# Changing a nanobody against a YCII-related domain-containing protein

The target is a YCII-related domain-containing protein from Actinomycetes, or possibly one domain of it.

Target sequence: MKYLVMIQGTQASYDAMEGRPSPGNPVWSEADLAAMFAHMGAINDDLAETGELVDGNGLAAPAQSRTVLAGPDGKPVITDGPYGETKEVLAGYWVVDCASLERVTEIAARVVACPEPEGSTPSPVVIRPIDSGPEA

Starting nanobody, numbered sequentially along the chain: QVQLVETGGGLVQPGGSLRLSCAASGFTSSDFGTGWARQVPGKGLEWVSRIYNFNYIKYQDSVKGRFTISRDNAKSTVYLQMNSLKPEDTAVYYCAKETYIGGEVTALWGQGTQVTVSS

Folding the sequences together gives this model.
Amino acid sequence: MKYLVMIQGTQASYDAMEGRPSPGNPVWSEADLAAMFAHMGAINDDLAETGELVDGNGLAAPAQSRTVLAGPDGKPVITDGPYGETKEVLAGYWVVDCASLERVTEIAARVVACPEPEGSTPSPVVIRPIDSGPEA
Amino acid sequence: QVQLVETGGGLVQPGGSLRLSCAASGFTSSDFGTGWARQVPGKGLEWVSRIYNFNYIKYQDSVKGRFTISRDNAKSTVYLQMNSLKPEDTAVYYCAKETYIGGEVTALWGQGTQVTVSS
Repeated sequence: MKYLVMIQGTQASYDAMEGRPSPGNPVWSEADLAAMFAHMGAINDDLAETGELVDGNGLAAPAQSRTVLAGPDGKPVITDGPYGETKEVLAGYWVVDCASLERVTEIAARVVACPEPEGSTPSPVVIRPIDSGPEA
Repeated sequence: QVQLVETGGGLVQPGGSLRLSCAASGFTSSDFGTGWARQVPGKGLEWVSRIYNFNYIKYQDSVKGRFTISRDNAKSTVYLQMNSLKPEDTAVYYCAKETYIGGEVTALWGQGTQVTVSS
């Protein structure tokens, strides 16, 4: 069964990774980034080896996002940029094909254990089952 | 034994462009970071740009908007597109592949390629 494993972040947490700290978002040193990406890469490699990895990506900061809403005259309303410095958005994800939710929970626990700078506010890792698609 | 090979350096006029390439001679699929550093004459080594796992990209402030790092996984190659070059960009540019072992970052360095921006 396929599951979406989601890492949440904020524009402020991305800013901290770029060297711009804020309360609850200490600056990330190069060693901090290396530790985090090495941890994430090891998870990726292990999931690929077991055949459980379907997809996985990190996402760009919310400052680079575009929002599209339905408009009143049939023309969409388009907004560029972030939602707010502290609003949590999807920062990265995996799609995994695992035998059980228990297995996906083990993977998510490993993701939660990812190293981060002292003083960081932790963000949750969220698991969503992916529907099997349309009725056959 | 991964070996890094830089190409694409040379002499260019201010405002010109160069594209540097860093090809691995071996396996590169799960490395957490690859990037470019430069040795400016009479100064220490400084990072220019990195591309990490999951395509997280970081630039030194002085090159943002002028330099673009990219990766071609099929060729095991990382590129640095350098536009709007300035004399202060003159340096030996090194490709680096980063590993994290025992709580320490270590880097495998290439031989370097000279970039000269002459006024």

Every structure and every shift in binding described here is a prediction, and none has been measured.

## Y56G/V105A

Would you expect Y56G/V105A to bind less or more avidly than the working design, for now the starting nanobody? Far less avidly, the prediction says.

Binder Y56, in CDR2, lies against target M17 and F37 and hydrogen-bonds to E18 and the M17 backbone, while V105, in CDR3, only grazes target A34. The candidate has no reliable placement. Losing the tyrosine seems the likelier cause, though the changes come together.

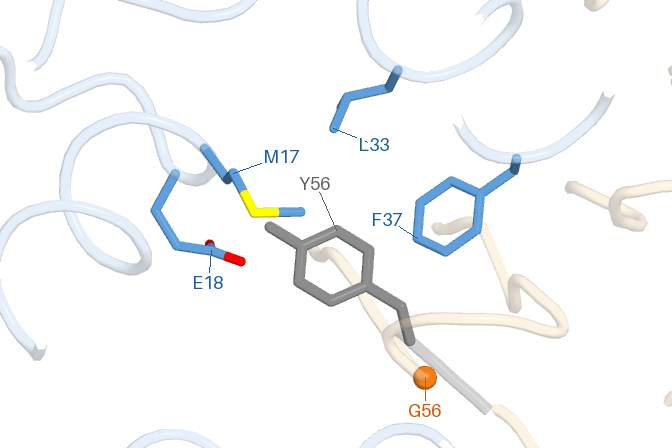
Y56G laid onto the earlier pose, with the old side chain gray, the new residue orange and target M17, E18, L33 and F37 blue. Dashes in these pictures mark polar contacts in a single prediction; the text goes by what most predictions agree on, which may be fewer bonds.

## K58L/Y100G

Does K58L/Y100G lose affinity for the target? Yes, a great deal of predicted affinity is lost.

In the working design, K58 of CDR2 rests on target E18 and L33, and Y100 of CDR3 covers target A34, A35 and A38. The new contacts are uncertain, but glycine has no side chain to cover those alanines, and leucine removes a positive charge beside a glutamate. Either could matter.

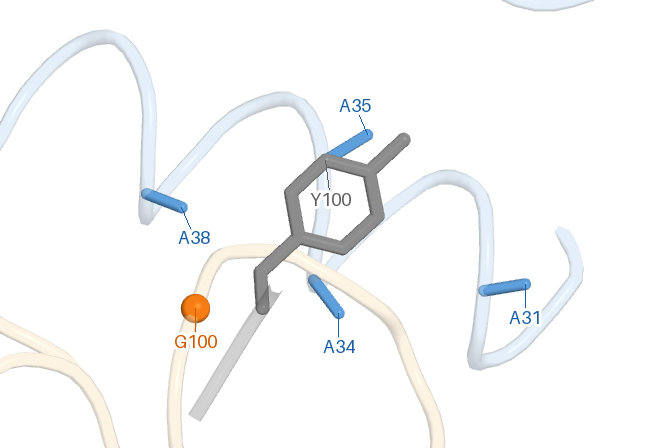
Y100G laid onto the earlier pose, beside target A31, A34, A35 and A38.

## Y52V

Does Y52V improve complementarity at the interface? No, predicted binding worsens sharply.

Binder Y52, in CDR2, presses against L33 and F37 on a target helix. With valine, no convincing complex emerges. This single change shows that the position matters, probably because a short, branched side chain cannot reach as far as the ring.

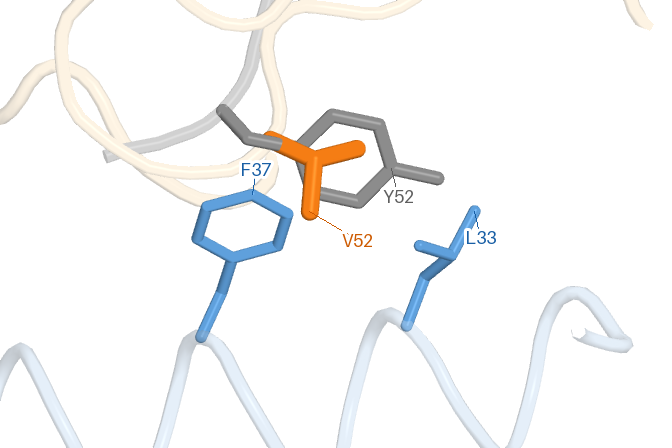
Y52V laid onto the earlier pose, beside target L33 and F37.

## F32S/Y52M

Can you tell whether F32S/Y52M binds less or more avidly than the working design? Less avidly, as modelled.

Binder F32, in CDR1, meets target A34, F37 and A38, so this candidate removes two rings that touch F37. Neither replacement can be placed reliably. Small, polar serine and flexible methionine may both cover this hydrophobic surface less well.

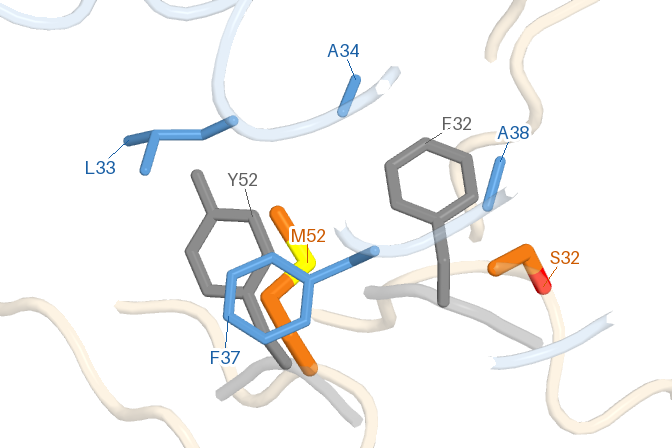
F32S and Y52M with target L33, A34, F37 and A38.

## S30K

Does S30K cost affinity? Yes, predicted affinity falls.

Binder S30, in CDR1, just brushes target D45. A lysine might be expected to pair with that aspartate, but there is no trustworthy structure to support such a pairing. The contacts leave this loss unexplained.

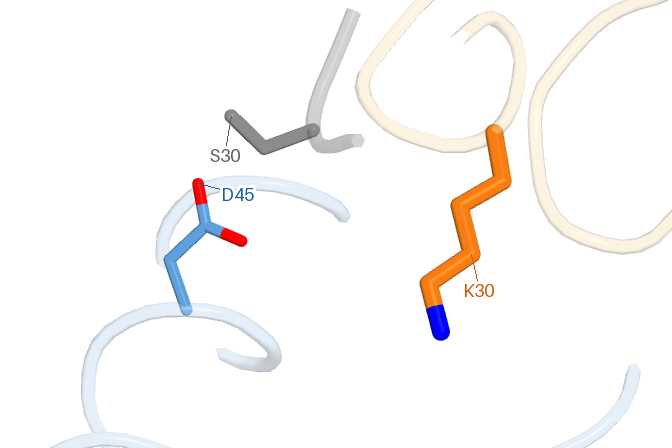
S30K laid onto the earlier pose, beside target D45.

## R50N/Y52F

Does R50N/Y52F make the surfaces fit better? No, computed binding worsens.

Binder R50, in CDR2, forms a salt bridge with target E30, which neutral asparagine cannot reproduce. Phenylalanine at 52 keeps a ring for target L33 and F37 but drops the hydroxyl. The candidate's placement is uncertain, and the lost charge and the lost hydroxyl are both plausible causes.

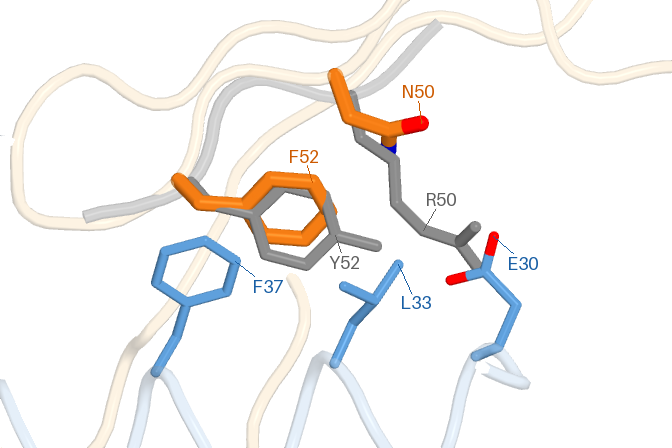
R50N and Y52F with target E30, L33 and F37.

## Y56L/Y100F

Should Y56L/Y100F hold the target less or more avidly? Far less avidly, by prediction.

Leucine at binder position 56 gives up both the ring against target M17 and F37 and the hydrogen-bonding hydroxyl. Phenylalanine at 100 still offers a ring to the target's alanines. The first change looks more disruptive, but no dependable complex is available to confirm that.

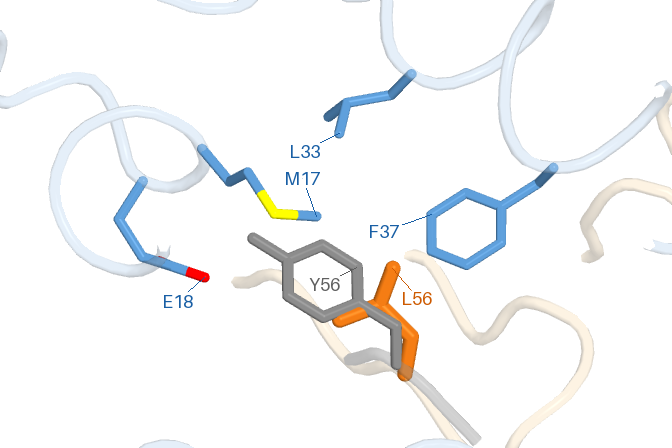
Y56L laid onto the earlier pose, beside target M17, E18, L33 and F37.

## Y52V/F54Q

Does Y52V/F54Q give up affinity? Yes, the predicted loss is large.

Binder F54, in CDR2, nestles against target M40, N57, G58 and W94, where a helix meets strands. Polar glutamine probably suits the methionine and tryptophan poorly, though its contacts are unresolved. Since Y52V alone is already very damaging, this candidate says little about F54Q itself.

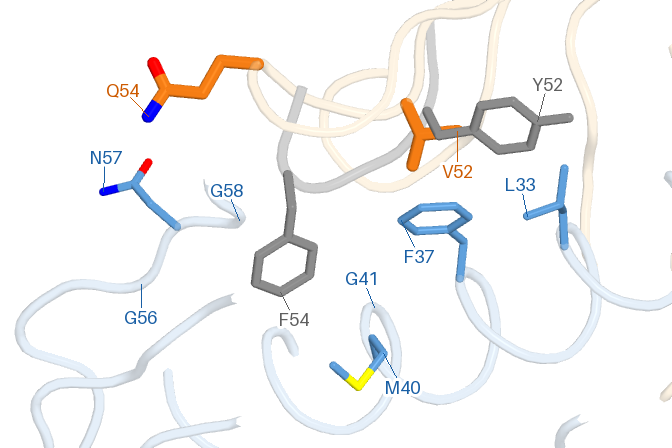
Y52V and F54Q laid onto the earlier pose, near target L33, F37, M40, N57 and G58.

## N53R/Y56V

Does N53R/Y56V improve the match with the target? No, modelled binding becomes much worse.

Binder N53, in CDR2, hydrogen-bonds to the backbone of target F37. Arginine may be too long for that close approach, while valine at 56 lacks the ring and hydroxyl that engage target M17 and E18. No clear binding mode emerges, and the two effects cannot be separated.

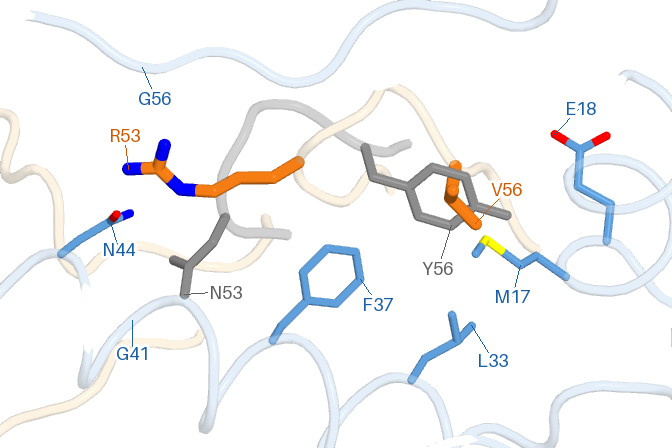
N53R and Y56V with target residues including M17, E18, F37, G41 and N44.

## F54L/K58M

Would you say F54L/K58M binds less or more avidly than the working design? It is expected to bind far less avidly.

Both changes look mild, yet the binder no longer settles convincingly on the target. Leucine offers target M40 and W94 less surface than a ring, and methionine offers target E18 no charge. Hydrophobic character alone seems insufficient at one or both positions.

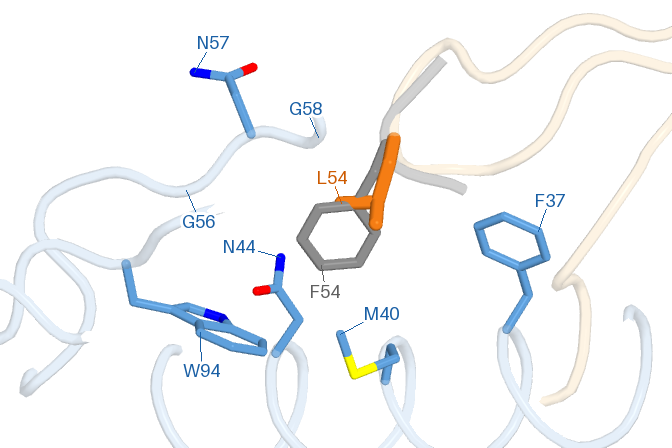
F54L laid onto the earlier pose, near target F37, M40, N57, G58 and W94.

## Y100R

Does Y100R lose affinity? Yes, computed affinity drops.

Target A34, A35 and A38 present a low, nonpolar patch of helix on which binder Y100 can lie. Where arginine would sit is unclear, but those alanines have no charge to pair with it. This single change suggests that the patch prefers the ring.

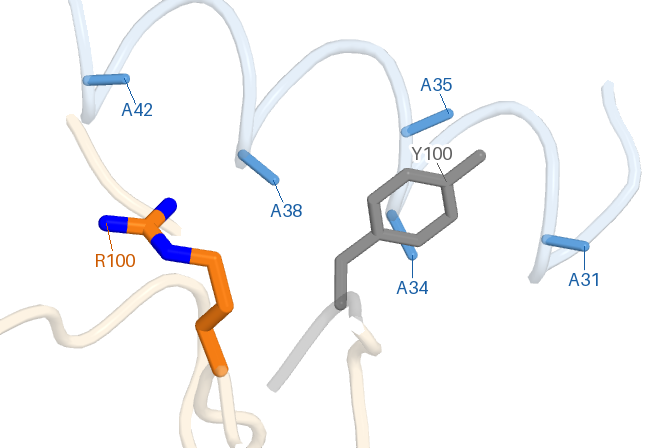
Y100R laid onto the earlier pose, beside target A31, A34, A35, A38 and A42.

## Y52V/Y100M

Does Y52V/Y100M give a more complementary interface? No, predicted binding deteriorates badly.

The binder loses its ring on target L33 and F37 along with its ring on the alanine patch, and cannot be positioned with confidence. Y52V could account for the result alone, so whether methionine can serve at 100 remains open.

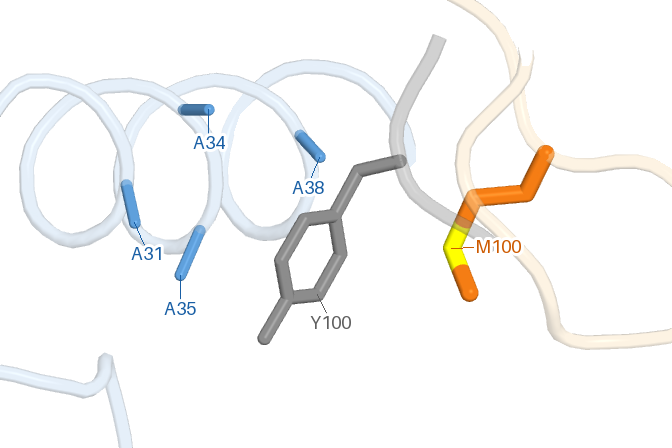
Y100M laid onto the earlier pose, beside target A31, A34, A35 and A38.

## F32L/Y100D

Is F32L/Y100D a less or more avid binder? Much less avid, as computed, so the starting nanobody remains the working design.

Binder F32 and Y100 share target A34 and A38. The new arrangement is uncertain, but aspartate would probably have to shed water against the alanines with no partner to repay the cost. Leucine's share of the loss is unknown.

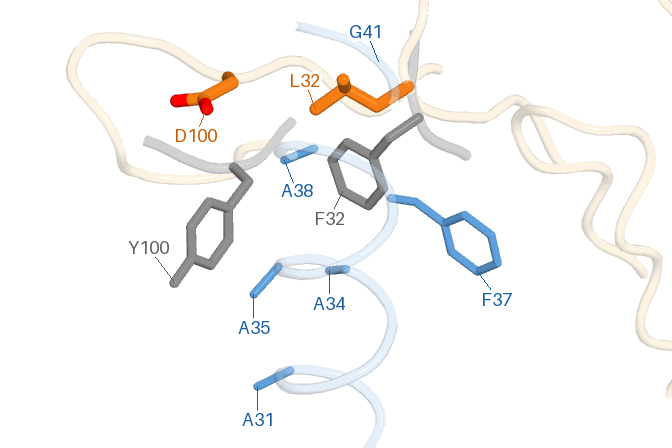
F32L and Y100D with target A31, A34, A35, F37, A38 and G41.

## N55G/G102D

Does N55G/G102D lose affinity for the target? No, it gains predicted affinity and becomes the working design.

Neither binder position, 55 in CDR2 or 102 in CDR3, touches the target consistently before or after. Elsewhere, binder F54 loses contact with target W94, and binder Y100 with target A34, so the contacts do not explain the gain. Glycine might ease the CDR2 turn, or aspartate might restrain CDR3.

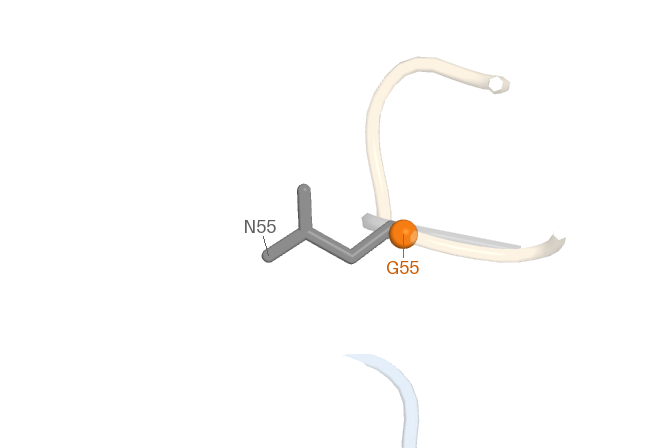
N55G, with no target residue close enough to be drawn.

## E98D

Does E98D improve complementarity in this new working design? No, modelled binding worsens greatly, and the change is dropped.

Binder E98, in CDR3, only skims target A34, yet shortening it leaves no credible complex. So light a contact hardly explains the loss. Perhaps drawing the charge closer to the backbone disturbs the loop that carries binder Y100.

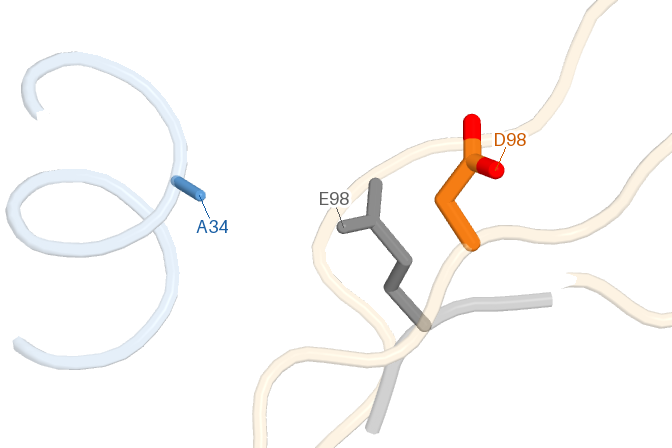
E98D with target A34.

## S30G/Y56F

Would you expect S30G/Y56F to bind less or more avidly? More avidly, the prediction says, and both changes join the working design.

Binder F56 keeps the contacts that tyrosine has by now with target M17, E18, L33 and F37, while giving up the hydrogen bonds. The ring therefore seems to be what this site needs, which fits the losses in candidates carrying glycine, leucine or valine here.

Binder position 30 trades a faint touch on target D45 for one on A38. Binder F54 regains target W94 and binder Y100 regains target A34, while hydrogen bonds from binder S29 to target D45 and from binder K58 to the target M17 backbone disappear. Better packing may outweigh the lost bonds, but neither change can take sole credit.

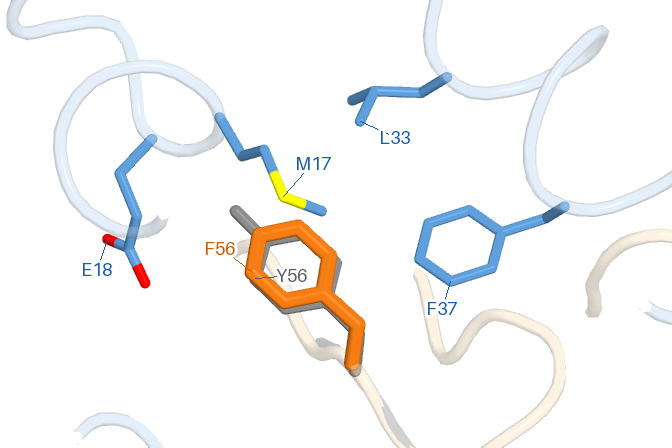
Y56F with target M17, E18, L33 and F37.

## E98L

Does E98L cost affinity? No, predicted affinity rises, and leucine enters the working design.

Neither glutamate nor leucine at binder position 98 now makes a lasting contact with the target, so the effect is presumably indirect. With aspartate much worse and leucine better, one reading is that the base of CDR3 accommodates an acid poorly and is steadied by a nonpolar side chain.

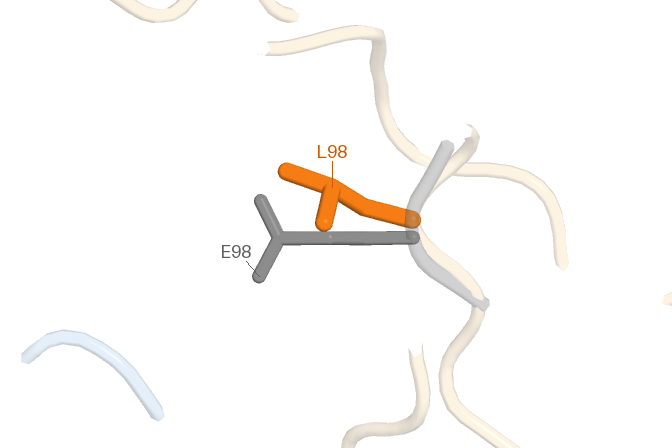
E98L, with no target residue near enough to show.

## F32I

Does F32I improve the fit to the target? No, predicted binding is about the same, and the working design keeps F32.

Isoleucine reaches the same target residues, A34, F37 and A38. Nearby, binder F54 picks up packing against target F37 as binder N53 loses it. A bulky hydrophobic side chain apparently suffices at 32, even without a ring.

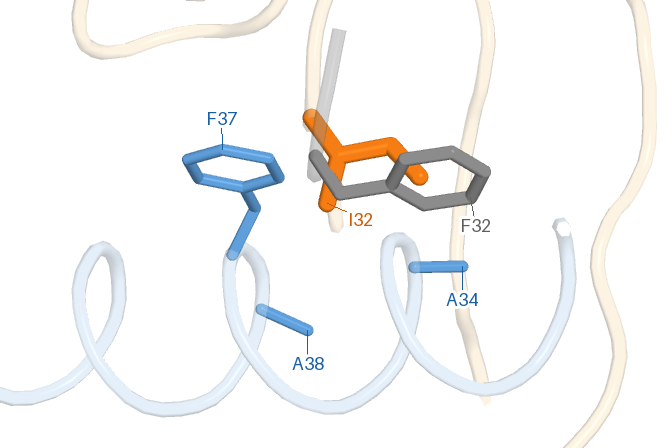
F32I with target A34, F37 and A38.

## S30G/N55G/Y56F/E98L/G102D

The best design overall carries these five changes. It is predicted to bind far better than the start, with moderate confidence in its modelled interface.

Final sequence: QVQLVETGGGLVQPGGSLRLSCAASGFTSGDFGTGWARQVPGKGLEWVSRIYNFGFIKYQDSVKGRFTISRDNAKSTVYLQMNSLKPEDTAVYYCAKLTYIDGEVTALWGQGTQVTVSS

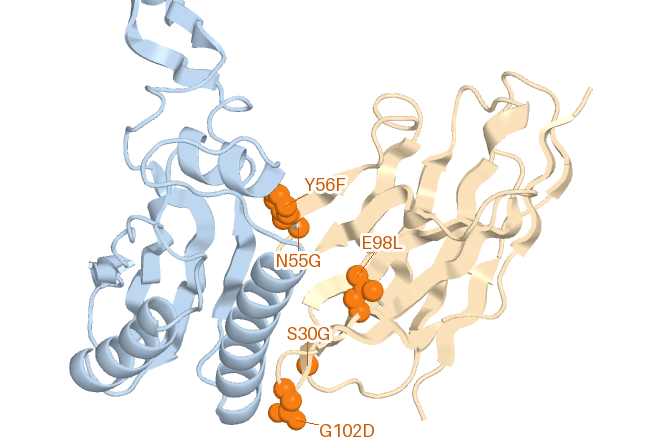
The whole final complex, with the target pale blue, the binder pale orange and side chains that differ from the start as orange spheres.

What, then, does this target want from a binder? The predictions favor broad hydrophobic cover of the helix around target F37. On the binder, that means aromatic rings at 52 and 56, phenylalanine or isoleucine at 32, and Y100 over the target's alanines. Binder F54 extends the cover to target M40 and W94, though it is never changed alone.

The favored design also keeps a few polar anchors: a salt bridge from binder R50 and a hydrogen bond from binder Y52 to target E30, and a hydrogen bond from binder N53 to the target F37 backbone. Position 56 does without its hydroxyl when paired with G30. Away from the contacts, the predictions favor binder L98, and G55 together with D102.

They argue against valine at 52, lysine at 30, aspartate at 98 and arginine at 100, and more tentatively against trading any interface ring for a small or polar side chain.